Client: A phenylalanine on one of the target's strands lies between two loops of my nanobody. What surrounds it? The target is the addiction module toxin RelE from an unclassified Candidatus Omnitrophota bacterium.

Target sequence: MRYQLVFTSRAKKDLNRLPASLLDRFTKAFEQIARDPYCGKALKGELHNLFSYRMGDYRIIYQIEKNKVTVIVLKIGHRKDVYK

Starting nanobody: QVQLQESGGGLVQAGGSLRLSCAASGNTSVLIAMGWYRQAPGKEREFVAAISLVDTTKYADSVKGRFTISRDNAKNTVYLQMNSLKPEDTAVYYCASNPRRYWGQGTQVTVSS

Folding the sequences together gives this model.
């Protein structure tokens, strides 16, 4: 039913830098992505099914591995910085 | 959803040690922060220790040097090693993940003098 989330080393470090006040909101976002990873915006020009989920001024960048029913969270950050 | 189950509480003499365990089950891949809180009778629940996805730890000043948080990702379990226990450590200890989201039912720790 739900996708499994896997966090890269980059995404884990990004999570550690987020304001603690946002952790509940990010948890809800991860639950929604796990329920339906196609809820995010598909990013163009990518070799892997890359998606962006918007949470206020923040973005969660992830890849969908449909065959493994897995979402790989690649990075998390403020919209000004996350695409660098 | 996620279920958290604490174990390892009990009665111990001052100066003794206990190890608390918190086993997580269910959709555990959404767990991004794990930690321990405690609540003594008549007091508010207070922070004790936390561990991040990259194993960075944080402790309340009252437990630094005496308590150690750790985890075993293969078992989805977080531990709190409590050494040099004092009567002031007497409380119900709660495991929390993403602390405003998932909580265990608590385990009683009683430290006698």
């Amino acid at each position: 039913m739900r996708y499994q989330l896997v966090f890269t080393s980059r995404a884990k470090k990004d999570l550690n830098r987020l304001p603690a006040s946002l952790l509940d909101r990010f948890t809800k976002a991860f639950e929604q992505i796990a329920r339906d990873p196609y809820c995010g915006k598909a990013l163009k020009g990518e070799l892997h099914n890359l998606f962006s989920y918007r949470m206020g001024d923040y973005r969660i960048i992830y890849q969908i591995e449909k065959n493994k029913v897995t979402v790989i969270v690649l990075k998390i950050g403020h919209r000004k910085d996350v695409y660098k | 959803q996620v279920q958290l189950q604490e174990s390892g509480g009990g009665l111990v003499q001052a100066g003794g040690s206990l190890r608390l365990s918190c086993a997580a089950s269910g959709n555990t891949s959404v767990l991004i922060a794990m930690g321990w809180y405690r609540q003594a009778p008549g007091k508010e629940r207070e922070f004790v220790a936390a561990i991040s996805l990259v194993d960075t730890t944080k402790y309340a000043d009252s437990v630094k040097g005496r308590f150690t948080i750790s985890r075993d990702n293969a078992k989805n379990t977080v531990y709190l090693q409590m050494n040099s226990l004092k009567p002031e450590d007497t409380a119900v200890y709660y495991c929390a993940s993403n602390p405003r989201r998932y909580w265990g039912q608590g385990t009683q720790v009683t430290v006698s003098s």

Consultant: That is Phe7, numbering sequentially along each chain. Your Ile32 in CDR1 and Leu53 in CDR2 both touch it. CDR1 also meets the target's strand at Gln4 and Leu5, CDR2 reaches helical Lys12 and Asn16, and CDR3 faces helical Thr27, Lys28 and Glu31. Every structure and binding verdict here comes from computation, not measurement.

Client: With that design as the baseline, are R100Q and R101Q together likely to strengthen binding?

Consultant: No, they probably weaken it. In CDR3, Arg100 has no steady partner, but Arg101 lies against the target's Thr27 and Lys28 and forms a salt bridge with Glu31. Neutral glutamine cannot keep that bridge, and the variant has no reliable placement. Either replacement could contribute.

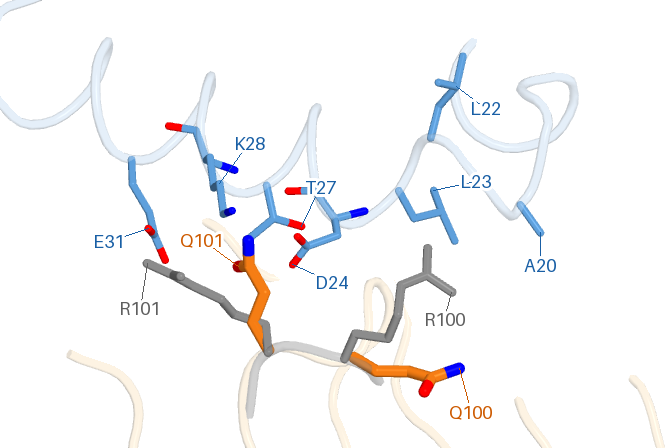
R100Q and R101Q laid onto the earlier pose near Asp24, Thr27, Lys28 and Glu31, with old side chains gray, new ones orange and target residues blue. Only one of the repeated predictions is pictured each time, with dashes for its possible hydrogen bonds; only those that persist from model to model count as bonds in the text.

Client: Tighter or looser binding after R101W with Y102S?

Consultant: Looser, the prediction says. Both CDR3 residues normally engage the target's Glu31, Arg101 by charge and Tyr102 by a hydrogen bond. Tryptophan is uncharged and serine has far less reach, so both links may go at once, though the modelled complex is too uncertain to tell.

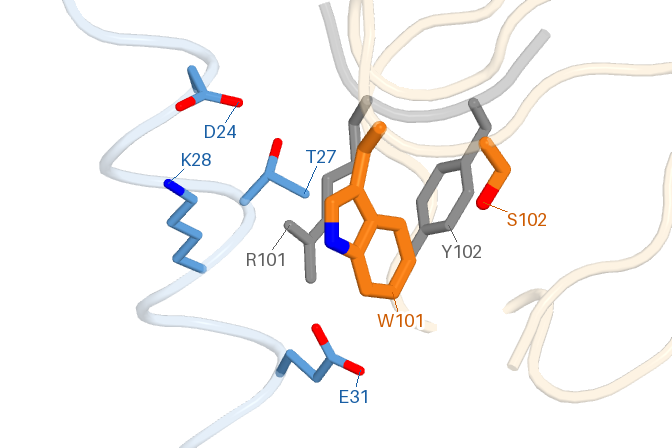
R101W and Y102S beside the target's Asp24, Thr27, Lys28 and Glu31.

Client: Does V54A disrupt association with the target?

Consultant: No, association is predicted to improve. Alanine keeps valine's contacts from CDR2 to the target's Lys12 and Asn16, and the binder's Thr56 gains a hydrogen bond to Asn16. Trimming the branched side chain may let the loop settle against this polar patch. This variant becomes the baseline.

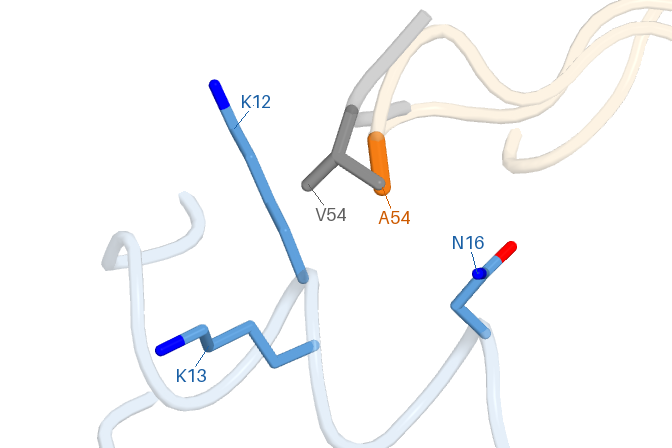
V54A beside the target's Lys12, Lys13 and Asn16.

Client: Is V30L with S52P an upgrade?

Consultant: No, a large predicted downgrade, with no dependable binding arrangement. In the baseline, Val30 of CDR1 rests against the target's Phe30 and Glu31, while Ser52 of CDR2 hydrogen-bonds to Asn16. Proline removes the hydroxyl and constrains the backbone, and leucine branches farther out than valine. Either might spoil the fit.

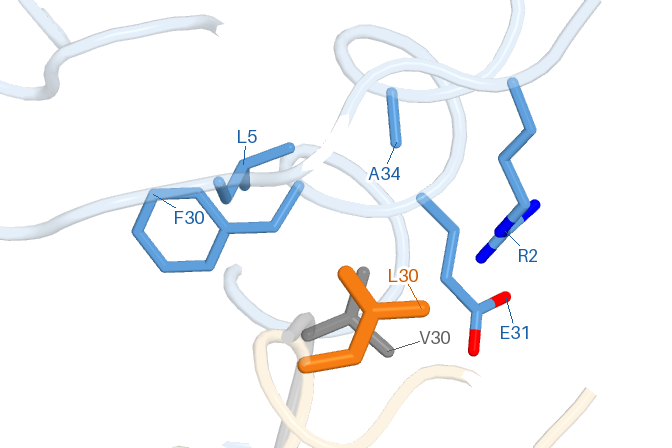
V30L among the target's Leu5, Phe30, Glu31 and Ala34.

Client: Is S29M likely to strengthen binding?

Consultant: No, it probably weakens it greatly. Ser29 in CDR1 sits against the target's Gln4 and Leu5 and hydrogen-bonds to the Leu5 backbone. Methionine alone is enough to leave the docking uncertain. I infer that this close approach to the strand suits serine's small, polar side chain.

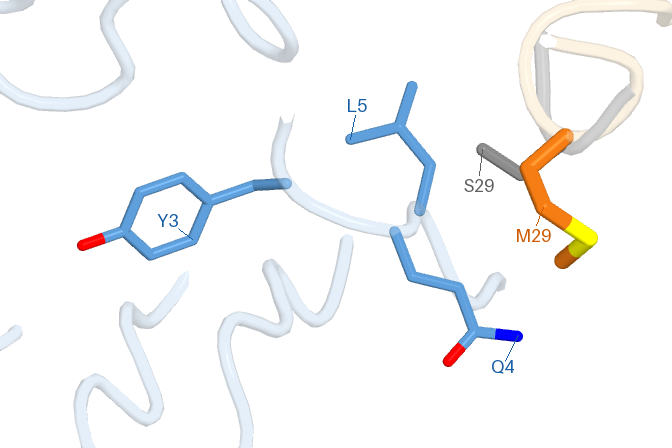
S29M beside the target's Tyr3, Gln4 and Leu5.

Client: Tighter or looser after T56S and R101Y?

Consultant: Looser, as modelled. In this baseline, Arg101 bridges to both Asp24 and Glu31 on the target. Tyrosine keeps the contacts with Thr27 and Lys28 but gives up those salt bridges. In CDR2, Ser56 only grazes Asn16, where threonine makes a hydrogen bond. With losses in two places, neither replacement can be singled out.

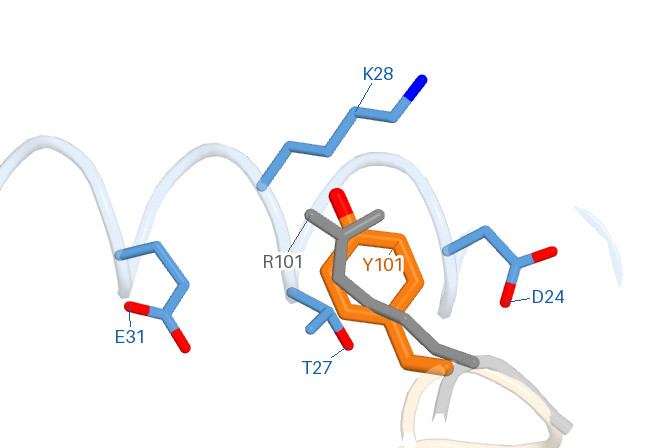
R101Y near the target's Asp24, Thr27, Lys28 and Glu31.

Client: Does N98S with R101E disrupt association?

Consultant: Yes, the prediction is severe disruption. Asn98 in CDR3 touches and hydrogen-bonds to the target's Thr27, which a shorter serine may not reach. Glutamate at 101 might suit the nearby Lys28, but it would also face acidic Asp24 and Glu31. Repulsion is plausible, although no trustworthy complex emerges to show it.

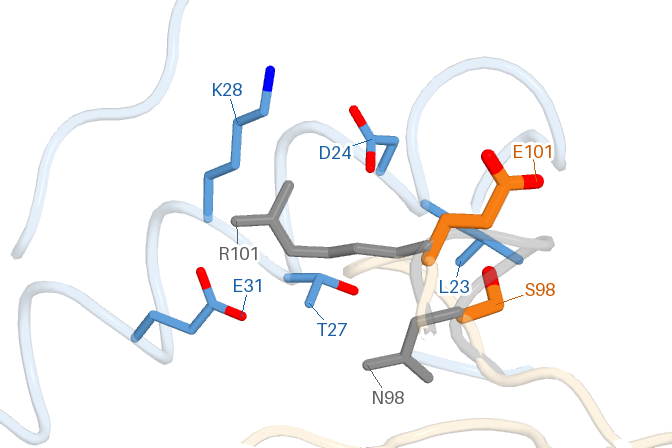
N98S and R101E laid onto the earlier pose near Asp24, Thr27, Lys28 and Glu31.

Client: Is S29T plus N98Y an upgrade?

Consultant: No, a steep downgrade in predicted binding, and the nanobody's position becomes unclear. Threonine keeps serine's hydroxyl but adds a methyl group beside the target's strand. Tyrosine puts a large ring where Asn98 bonds to the target's Thr27. Crowding at either site could explain it.

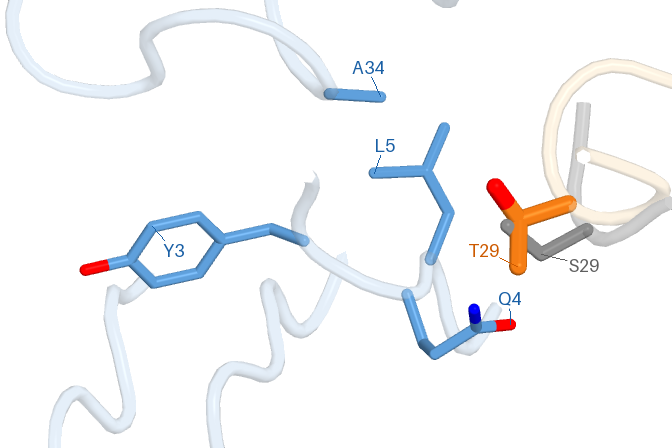
S29T laid onto the earlier pose near Tyr3, Gln4, Leu5 and Ala34.

Client: Are S29F and N98T likely to strengthen binding?

Consultant: No, they probably make it much weaker. Phenylalanine brings a bulky, nonpolar ring to serine's place by the target's Leu5. Threonine at 98 can still hydrogen-bond, but with a different reach from asparagine. Lacking a credible docked structure, I cannot say which contacts survive.

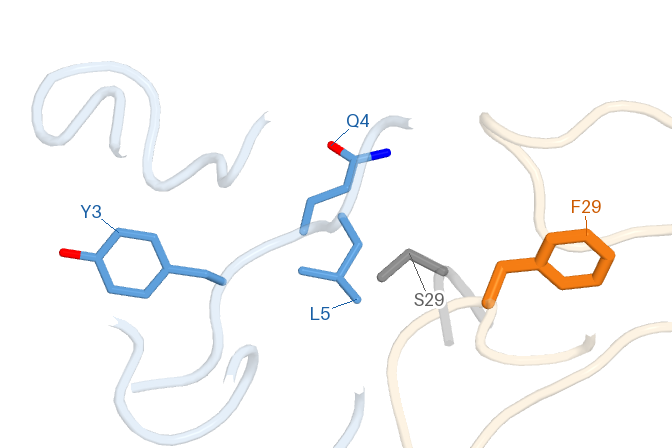
S29F next to the target's Tyr3, Gln4 and Leu5.

Client: Tighter or looser with S29Q and P99H?

Consultant: Much looser is the expectation, with no settled placement. Glutamine is polar like serine, but may be too long for the spot by the strand. Pro99 lies against the target's Leu23 and Asp24, and histidine would change both that contact and the stiffness of CDR3.

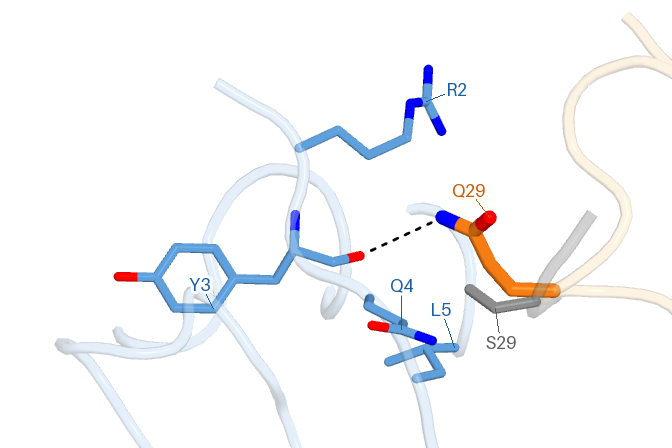
S29Q near the target's Arg2, Tyr3, Gln4 and Leu5.

Client: Do S29K and S52N disrupt association?

Consultant: Yes, strongly, according to the prediction. Lysine brings length and charge to Ser29's position against the target's Gln4 and Leu5. Asparagine at 52 could in principle still bond to Asn16, but needs more room than serine. The model finds no convincing fit, and the two effects cannot be separated.

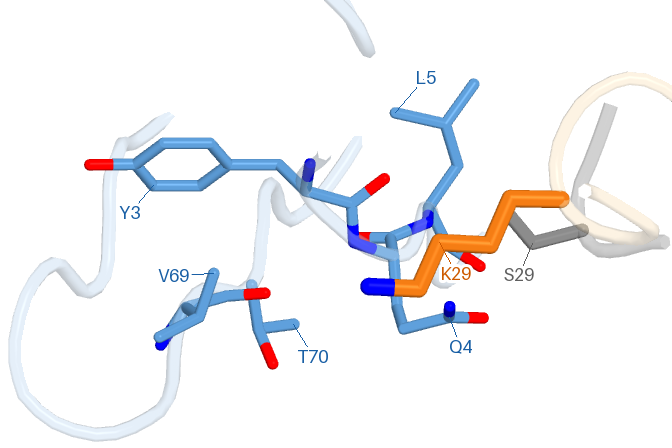
S29K laid onto the earlier pose near Tyr3, Gln4, Leu5, Val69 and Thr70.

Client: Is V30I with L53I an upgrade?

Consultant: Yes, a large predicted upgrade. Ile30 keeps valine's contacts with the target's Phe30 and Glu31, adding one carbon while preserving the branch near the backbone. Ile53 keeps leucine's contacts with Phe7 and Lys12 and also reaches Leu15. The binder's Tyr102 now touches Thr27 too. A snugger nonpolar fit seems likely, though the credit belongs to the pair. Both carry into the new baseline.

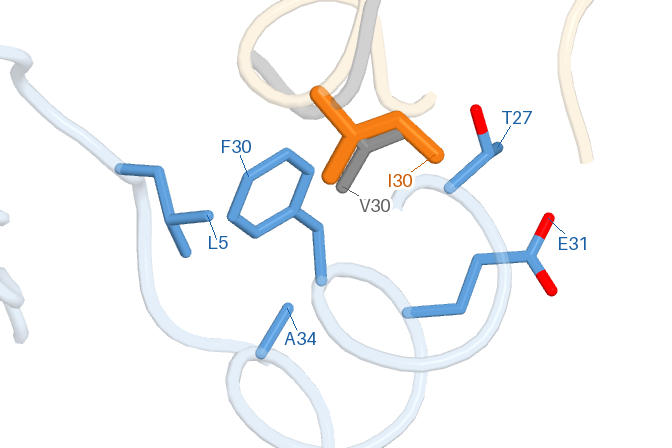
V30I among the target's Leu5, Thr27, Phe30, Glu31 and Ala34.

Client: Are I32T and R101Y likely to strengthen binding?

Consultant: Yes, likely. The smaller Thr32 retains isoleucine's contacts with the target's Phe7, Leu15 and Phe30. Tyr101 lies along Asp24, Thr27 and Lys28, giving up arginine's salt bridges but also removing a positive charge beside Lys28. Meanwhile, the binder's Ser52 and Thr56 lose their hydrogen bonds to Asn16, and Ala54 draws back from Lys12, so the contacts do not readily explain the gain. R101Y also appears in the weaker-ranked T56S variant, so its value may depend on its company. This pair joins the baseline.

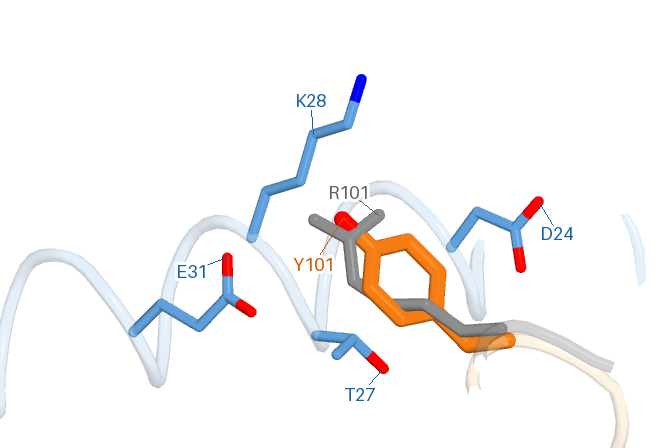
R101Y alongside the target's Asp24, Thr27, Lys28 and Glu31.

Client: Tighter or looser after S52L and I53D?

Consultant: Far looser, by prediction, and the docking is unresolved. Ser52 now only brushes the target's Asn16, and leucine adds bulk there. Aspartate at 53 might attract Lys12, but it swaps isoleucine's nonpolar contact with Phe7 for a charge that is costly to bury. That is a plausible cause, though not an isolated one.

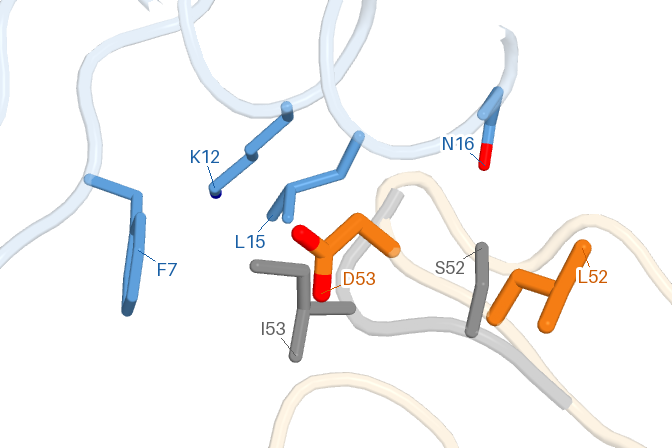
S52L and I53D laid onto the earlier pose near Phe7, Lys12, Leu15 and Asn16.

Client: Do S29G and A54G disrupt association?

Consultant: Yes, they are expected to disrupt it badly, and no clear binding mode remains. Glycine strips away the serine side chain beside the target's Gln4 and Leu5, while Ala54 has only faint contact with Lys12 and Asn16 to lose. Both glycines could also make their loops floppier. Small size alone appears insufficient.

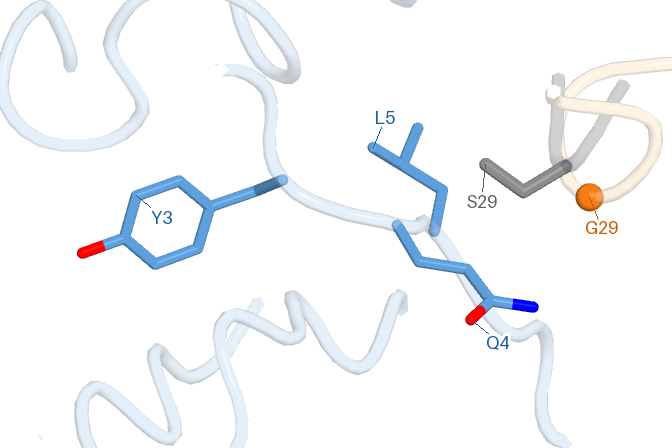
S29G beside the target's Tyr3, Gln4 and Leu5.

Client: Is I30L with Y101N an upgrade?

Consultant: No, a major downgrade in the model, which cannot place this variant with confidence. Leucine shifts the branch that isoleucine presents to the target's Phe30 and Glu31. Asparagine offers much less surface than tyrosine to Asp24, Thr27 and Lys28. Both variants with leucine at 30 fare poorly, but each carries a second replacement.

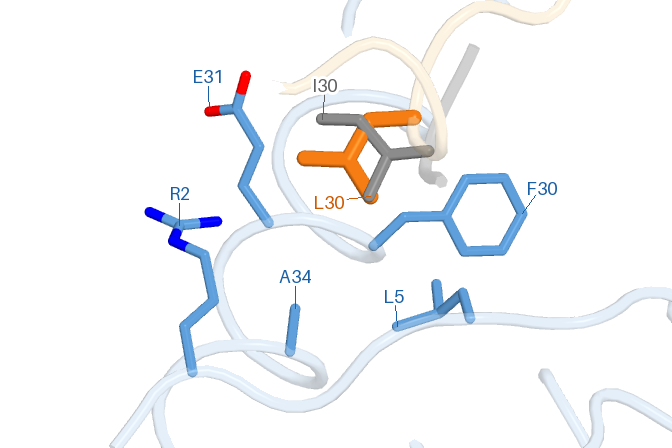
I30L among the target's Leu5, Phe30, Glu31 and Ala34.

Client: Which design comes out best overall?

Consultant: The baseline carrying V30I, I32T, L53I, V54A and R101Y. It has a confidently modelled interface and is predicted to bind far better than the start.

Its sequence: QVQLQESGGGLVQAGGSLRLSCAASGNTSILTAMGWYRQAPGKEREFVAAISIADTTKYADSVKGRFTISRDNAKNTVYLQMNSLKPEDTAVYYCASNPRYYWGQGTQVTVSS

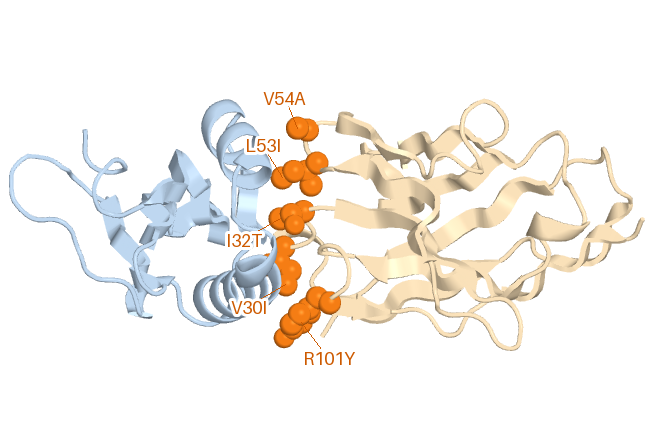
The whole final complex, with the target pale blue, the binder pale orange and side chains that differ from the start as orange spheres.

Client: So what does this target want from a binder?

Consultant: The predictions favor compact, branched side chains over its nonpolar patch: Ile30 against Phe30 and Glu31, Thr32 against Phe7, Leu15 and Phe30, and Ile53 against Phe7 and Lys12. They favor serine at binder position 29, bonded to the target's Leu5 backbone, and alanine over valine at 54.

In CDR3, they favor keeping Asn98 bonded to the target's Thr27, Pro99 against Leu23, and Tyr102 bonded to Glu31. Position 101 seems to want a long or broad side chain along the helix, either arginine or, in the final combination, tyrosine.

Above all, they argue against replacing Ser29: every variant that does so ranks far lower, although only methionine appears alone. On evidence from paired replacements, they also discourage leucine at 30, proline or larger residues at 52, glycine at 54, and acidic side chains at 53 or 101.